The target is a Nudix hydrolase domain-containing protein from the nematode Bursaphelenchus. The site lies where its C-terminal helices meet a beta sheet, and it mixes exposed hydrophobic side chains with charged ones.

Target sequence: MGFATITSSAVIIPSTATPLESVPGSAQAMAAASASKANRRWKSKNGERVRDACGYRLRAAGICARRNSAGEWELLLVSAQRGPHGWVIPGGGIELGEQIHEAVLREVEEEAGVRCEILETLGEFKCDDRLHRTTLFLLNAVEALDEWEDGRSGRQRRWAELRHAFELVKPTQRIMLELSAQRM

The starting design is a 72-residue helical minibinder with an acidic tail: VEALIRALKAIKSPEDRQALREIISEALYEIADRYGFRAIFGPRGRLLIYMYSILAQDEDEDEDEDEDEDED

Predicted starting complex, target first:
């Protein structure tokens, strides 16, 4: 029985739980990110990387938006690496010694080739079936690179028009957006 | 809101669900266009996103064929 199974019917509803230990102020966390860059070529793997005290793998994901030259809103998506063709919000696991807001910026640059700044934290999504705890950030795109790490491996990025973005995002990722919206 | 959620869940036609999702996507765009992207996560946007997810629920049961951990 693999652990690749089966989140039957799991809609993850964040409780009224207060945010766990949130990252400290961003300036200090950014300085710490420089020290962890020695391992940046090593792609994060799921499983045993960085976990909270309850065993949940700590992840960060970023909703990154921009206006295109026609003034229309676009949302940054990356191609899914497995399964049917689809699009996901960029994000991934925290590396050792890395703050969660550093992780989201690193993952978006590695996966989508976009350098961003954080506007705010939108919320936290826990998936008990996979033991993931994902912090969702709202990001502003600062620079899009023509070549980037995952792009060299064939991963596509897409600035999806907002009208189409919610349909393009895989269903599991929509649940994450829904949960952050419910936390008002 | 509970009556609205029950009504949305009662809609079974895939074509009707799709058409409603498209209407909701346009409303979300109008909020972002008029008030800025952040406004999608304000009270009106959150309600619309929630309604969208209810209408997409059949697709939400695709299990975790979504890129299972590759993006961590």
């Amino acid at each position: 029985m693999g652990f690749a199974t089966i989140t039957s019917s799991a809609v993850i509803i964040p409780s009224t739980a207060t945010p766990l230990e949130s990252v400290p102020g961003s300036a200090q966390a950014m300085a710490a990110a420089s020290a962890s860059k020695a391992n940046r070529r090593w792609k994060s793997k799921n499983g045993e990387r960085v976990r909270d005290a309850c065993g949940y793998r700590l992840r960060a994901a970023g909703i990154c938006a921009r206006r295109n030259s026609a003034g229309e809103w676009e949302l940054l998506l990356v191609s899914a690496q497995r399964g049917p063709h689809g699009w996901v919000i960029p994000g991934g696991g925290i590396e050792l010694g890395e703050q969660i807001h550093e992780a989201v910026l690193r993952e978006v640059e590695e996966e989508a080739g976009v350098r961003c700044e954080i506007l705010e934290t939108l919320g936290e999504f826990k998936c008990d079936d996979r033991l993931h705890r994902t912090t969702l950030f709202l990001l502003n795109a600062v620079e899009a690179l023509d070549e980037w790490e995952d792009g060299r491996s064939g991963r596509q990025r897409r600035w999806a028009e907002l009208r189409h973005a919610f349909e393009l995002v895989k269903p599991t990722q929509r649940i994450m957006l829904e949960l952050s919206a419910q936390r008002m | 809101v509970e009556a609205l959620i029950r009504a949305l869940k009662a809609i079974k036609s895939p074509e009707d669900r799709q058409a409603l999702r498209e209407i909701i996507s346009e409303a979300l765009y109008e909020i972002a266009d008029r008030y800025g992207f952040r406004a999608i996560f304000g009270p009106r946007g959150r309600l619309l996103i929630y309604m969208y997810s209810i209408l997409a629920q059949d697709e939400d049961e695709d299990e975790d064929e979504d890129e299972d951990e590759d993006e961590d």

All structures and outcomes here are computed predictions rather than measurements, so real binding may differ.

At the start, binder F37 sits among target I63, A65, W73, L138 and L162, while binder L28, I49 and Y52 gather around target F166. Binder R21, E26, D33 and R38 form salt bridges with target E167, R163, R67 and E120, respectively. Every mutation below is in the binder, and each variant is built on the current lead, initially the starting design.

Introduced into the starting design, Y to E at position 52 and D to Q at position 72 produce a large predicted loss in binding. Y52 lies against target F166, E167 and R174 and hydrogen bonds to E167, whereas D72 only grazes target S44. The variant cannot be placed reliably. Position 52 is the likelier cause, since glutamate removes a ring and brings a negative charge toward target E167.

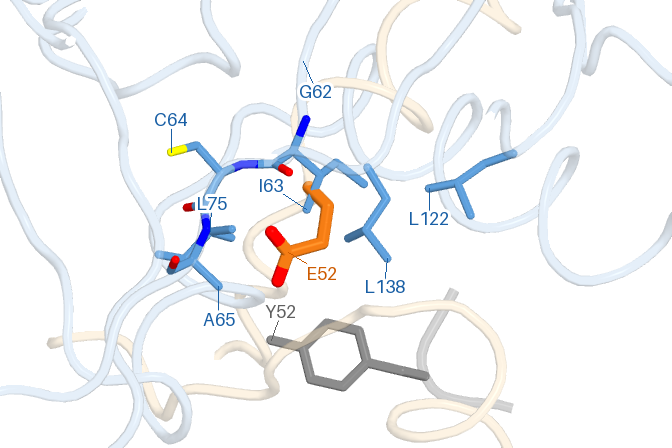
Y to E at position 52, laid onto the earlier pose, with the old side chain gray, the new one orange and target residues including I63, L75 and L122 blue. Each close-up shows one of several predicted models, with close polar atoms joined by dashes; the discussion ignores those that don't recur across predictions.

Grafting G to Y at position 36 and R to Y at position 38 onto the current lead is predicted to loosen its grip greatly. G36 is a loop residue just brushing target W73, and R38 rests on target L138 while pairing with E120. No dependable pose emerges. Losing the salt bridge or crowding the loop with a ring could each be responsible.

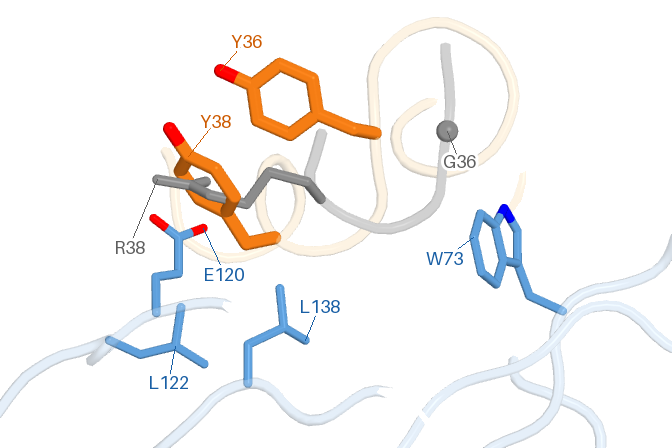
G to Y at position 36 and R to Y at position 38, with target W73, E120, L122 and L138.

With F to H at position 37, D to G at position 64 and D to S at position 66, the modelled complex weakens sharply, and its arrangement becomes uncertain. Polar histidine is probably a poor substitute for F37 in its hydrophobic pocket. However, the tail also gives up the D64 charge that pairs with target R130, along with the more peripheral D66.

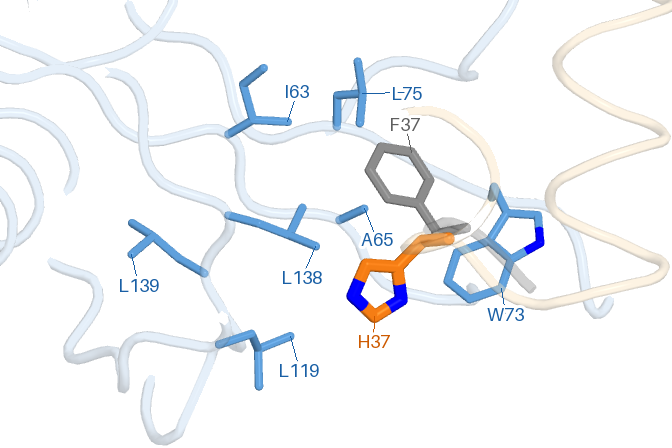
F to H at position 37, with target I63, A65, W73 and L138.

For the variant with A to P at position 32, D to H at position 64 and E to Y at position 69, predicted affinity is lower than the current lead's. A32 touches target W73 and makes a backbone hydrogen bond to it, and proline may distort that stretch of helix. D64's pairing with target R130 is again at stake, while E69 hardly reaches target R57. Without a trustworthy pose, the cause stays open.

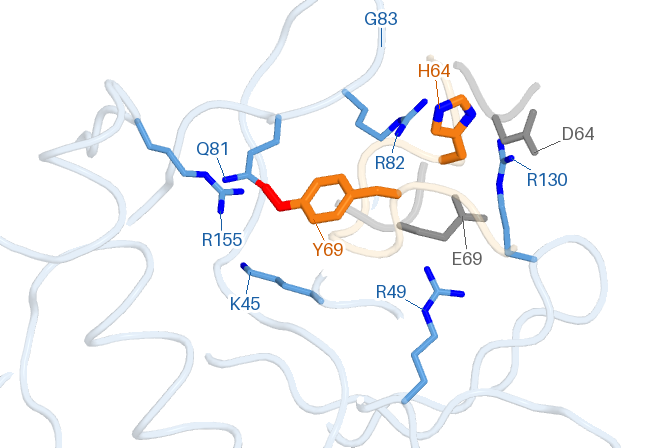
E to Y at position 69 and D to H at position 64, with target R49, Q81, R82 and R130.

Introducing Y to F at position 52 and S to N at position 53 produces a large predicted gain in binding, and this variant becomes the current lead. F52 keeps the ring against target F166, E167 and R174 but gives up the hydrogen bonds to E167. Where S53 has no stable partner, N53 hydrogen bonds to the backbone of target R174 and the side chains of R174 and E178, and also touches I175. The binder shifts, bringing its R38 against target L122. Asparagine's longer reach and its ability to both donate and accept hydrogen bonds plausibly explain the gain, though neither mutation is tested alone.

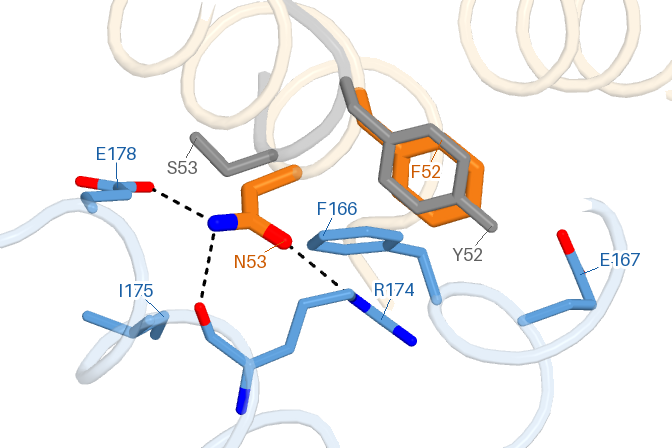
Y to F at position 52 and S to N at position 53, with target F166, E167, R174, I175 and E178.

Grafting on S to A at position 25 and D to N at position 72 loosens the predicted grip. Alanine still meets target R163, as serine does, and N72 loses only faint contact with target E111 and R155. The pose moves and binder Y29 leaves target E72, but these small changes do not clearly explain the loss.

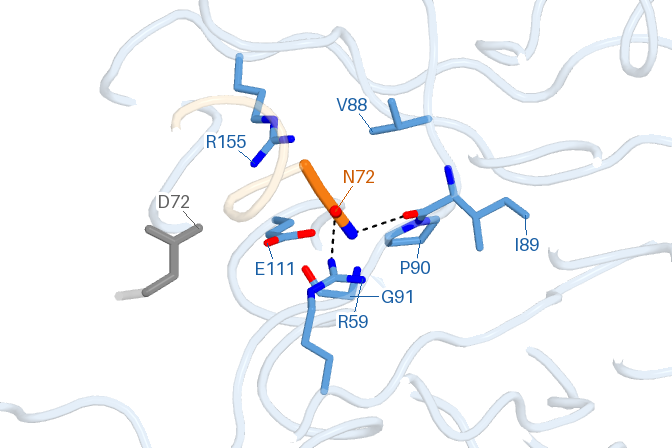
D to N at position 72, with the old binder laid onto the new pose and target R59, E111 and R155 shown.

Owing to L to G at position 20, D to E at position 33 and Y to R at position 50, the complex is predicted to strengthen, so all three pass into the current lead. Position 20 stays off the interface, E33 keeps the salt bridge to target R67, and R50 lies on target E178 as tyrosine does. In the adjusted pose, binder R21 settles against target E167 and binder E67 pairs with target K170, while A32 loses its hydrogen bond to target W73. A longer acid and a positive charge near target E178 may both help, but their effects cannot be separated.

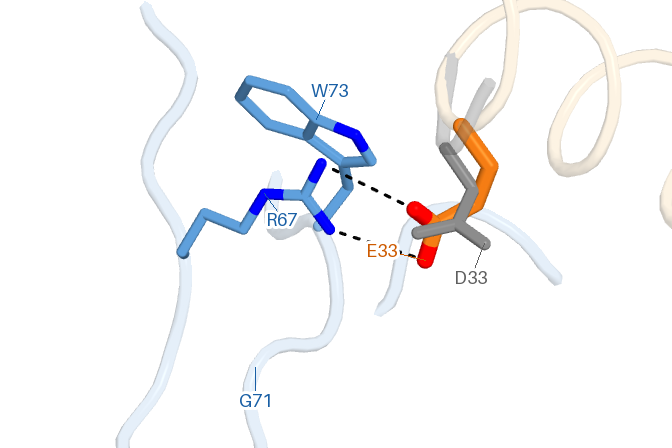
D to E at position 33, with target R67, G71 and W73.

With S to Y at position 25, E to Y at position 33 and R to D at position 46, computed affinity is far lower. In the current lead, S25 and R46 hydrogen bond to the backbones of target R163 and L177, respectively, and E33 pairs with target R67. The variant finds no convincing pose, perhaps because bulky rings and a reversed charge disrupt these polar contacts together.

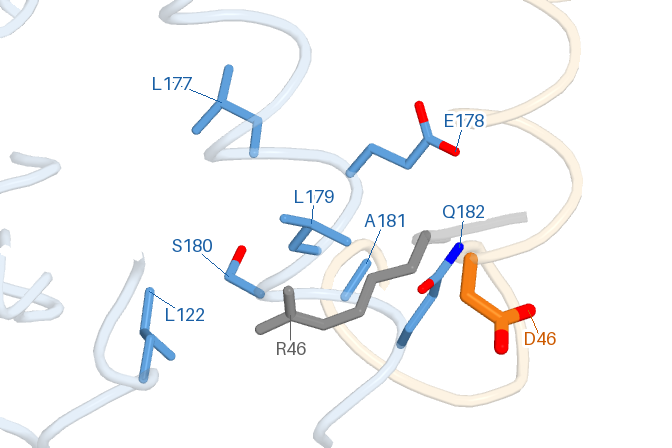
R to D at position 46, with target L177, E178 and A181.

Introduced into the current lead, F to M at position 37 and E to D at position 59 produce essentially no change in predicted binding, and neither is kept. In a shifted pose, M37 holds on to target A65 and W73 and reaches L75, but leaves I63, L138 and L162. Position 59 has no lasting contact either way. A flexible hydrophobic chain seems able to stand in for the ring.

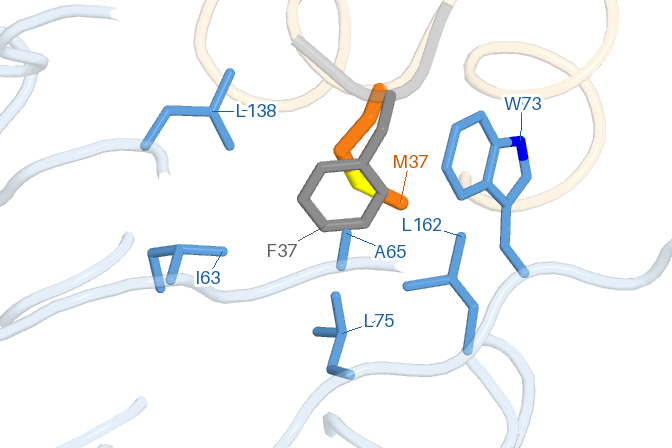
F to M at position 37, with target I63, A65, W73 and L75.

Grafting on K to R at position 9 and F to M at position 37 leaves the modelled grip about the same, so the lead stands. Position 9 does not engage the target, and M37 touches target A65, W73, L75 and L162. Binder R46 gains a hydrogen bond to target S180 and D70 meets target R57, possibly offsetting the lost bridge from E67 to target K170.

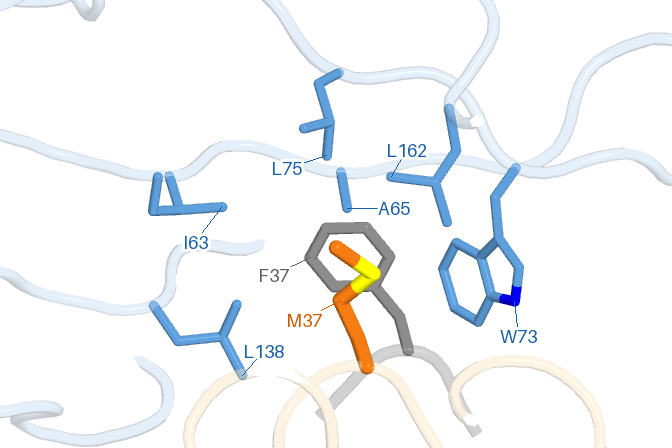
F to M at position 37, with target A65, W73, L75 and L162.

Owing to A to M at position 32 and D to Y at position 66, the predicted complex weakens. M32 extends from target W73 to L162, and binder F37 loses both of those contacts, which suggests that the larger side chain displaces it. R38 also leaves target L138, and new hydrogen bonds from Y29 to target E72 and W73 apparently do not compensate. Position 66 loses only a glancing contact with target R130.

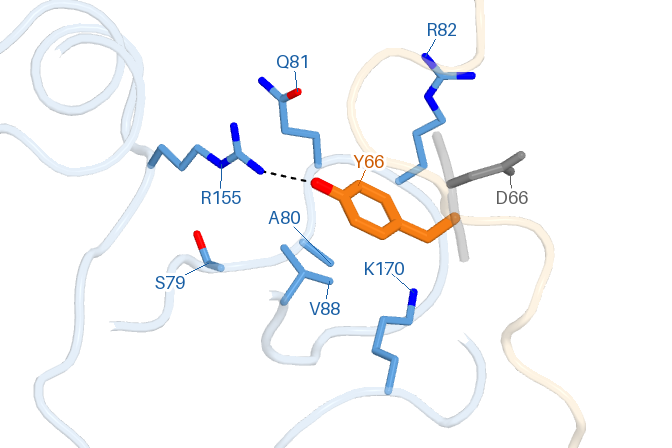
D to Y at position 66, with target Q81, R82 and K170.

The variant with P to S at position 14 and D to E at position 62 has about the same expected affinity as the current lead and is not kept. Neither position holds the target before or after. The binder moves, losing R21's packing against target E167 and E67's bridge to target K170, so those contacts look dispensable.

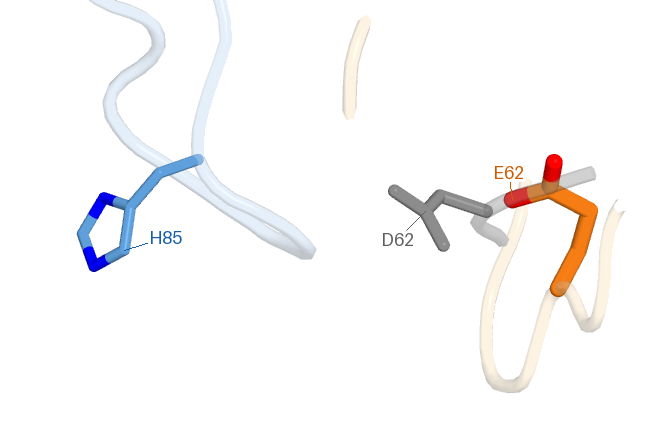
D to E at position 62, with target H85.

Introducing F to M at position 37 with D to E at position 62 makes little net difference to predicted binding, and the lead is unchanged. M37 again sits against target A65, W73 and L75, E62 skims target P171, and A32 regains its backbone hydrogen bond to target W73. The pocket appears to tolerate methionine without rewarding it.

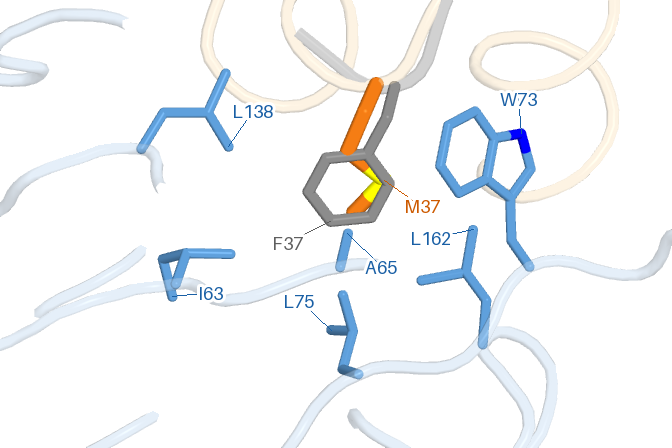
F to M at position 37, with target A65, W73, L75 and L138.

Grafting on Y to R at position 29, R to S at position 46 and R to W at position 50 greatly loosens the computed grip. Y29 spreads across target E72, W73, L162 and R163, whereas arginine pairs with E72 and keeps L162 but loses the others. S46 lacks the hydrogen bond to target L177, and W50 still rests on target E178. Binder S25 and E26 also lose contacts with target R163, so the damage probably involves both helices.

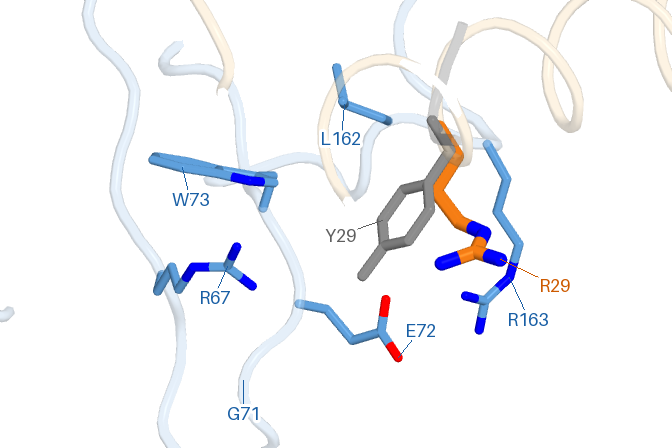
Y to R at position 29, with target E72, W73, L162 and R163.

With R to F at position 46 and E to W at position 65, the complex is expected to weaken. F46 lies against target E178, A181 and Q182, but its ring cannot hydrogen bond to the L177 backbone, and binder I49 slips off that same leucine. W65 loses only marginal contact with target R130 and T172. Extra packing seems a poor trade for arginine's polar contact.

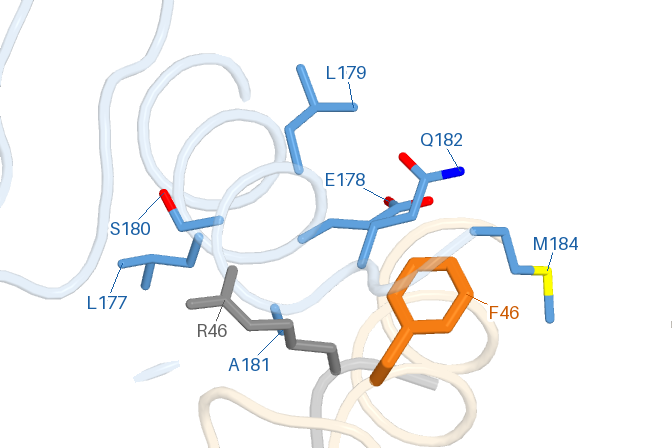
R to F at position 46, with target L177, E178, A181 and Q182.

For E to D at position 26, E to Q at position 33 and E to M at position 67, predicted affinity is lower than the current lead's. The shorter D26 keeps its salt bridge to target R163 but no longer lies against it. Q33 reduces the bridge with target R67 to a hydrogen bond, and binder M67 stays on target R82 but cannot pair with K170. Y29 also leaves target W73 and L162, and I49 leaves target L177, so lost charge and lost packing may both contribute.

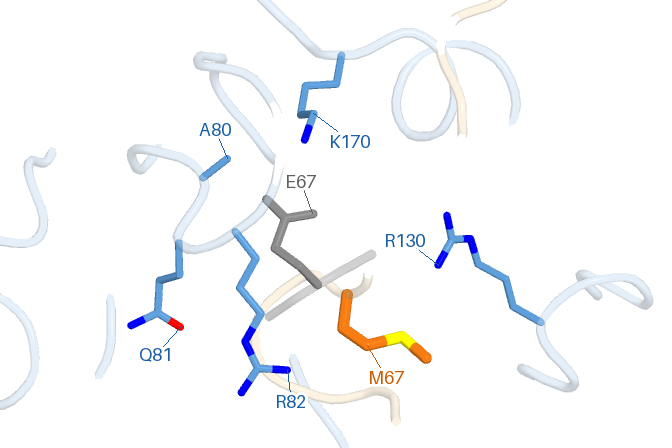
E to M at position 67, with target R82, R130 and K170.

Introduced together, Y to R at position 29, R to P at position 38 and N to A at position 53 produce a large predicted loss in binding. R29 has only a salt bridge to target E72. P38 touches target L138 but loses E120 and L122, and may strain its helix. A53 meets target L177 but gives up the hydrogen bonds to R174 and E178. Any of these could be costly.

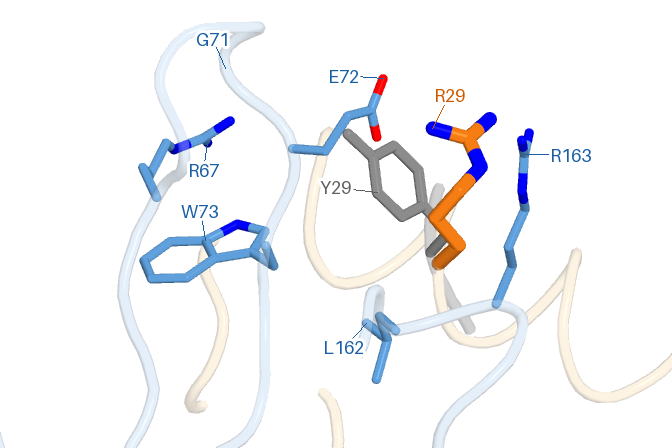
Y to R at position 29, with target E72, W73, L162 and R163.

Grafting on Y to E at position 35 and F to M at position 37 leaves the predicted grip much as it is, and neither is kept. Position 35 has no stable target partner in either form. M37 contacts target A65, W73, L75 and L162, while R38 leaves target L138 at no evident net cost.

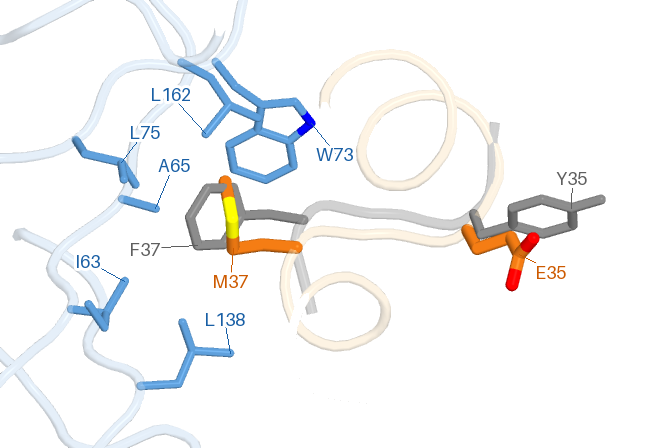
F to M at position 37 and Y to E at position 35, with target A65, W73, L75 and L162.

The best design overall is predicted to bind far better than the start. It carries L to G at position 20, D to E at position 33, Y to R at position 50, Y to F at position 52 and S to N at position 53.

Final sequence: VEALIRALKAIKSPEDRQAGREIISEALYEIAERYGFRAIFGPRGRLLIRMFNILAQDEDEDEDEDEDEDED

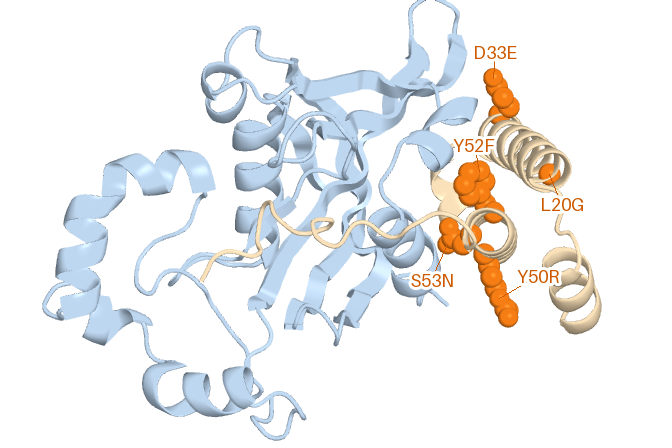
The final complex, with the target pale blue, the binder pale orange and side chains that differ from the start as orange spheres.

For this target, the predictions favor a hydrophobic center ringed by matched polar contacts, although the mutations come in groups and individual roles remain inferences. In the center, they favor phenylalanine or methionine at binder position 37 beside target A65 and W73, a small alanine at 32, tyrosine at 29, and an aromatic ring at 52 against target F166. Around it, they favor asparagine at 53 for target R174 and E178, serine at 25 and glutamate at 26 for target R163, an acid at 33 for target R67, and arginines at 38 and 46 for target E120 and the L177 backbone.

The predictions argue against proline in the contacting helices, added bulk at binder positions 32 or 36, charged or polar replacements for the rings at 29, 37 and 52, and removing the charges at 33, 38 and 46.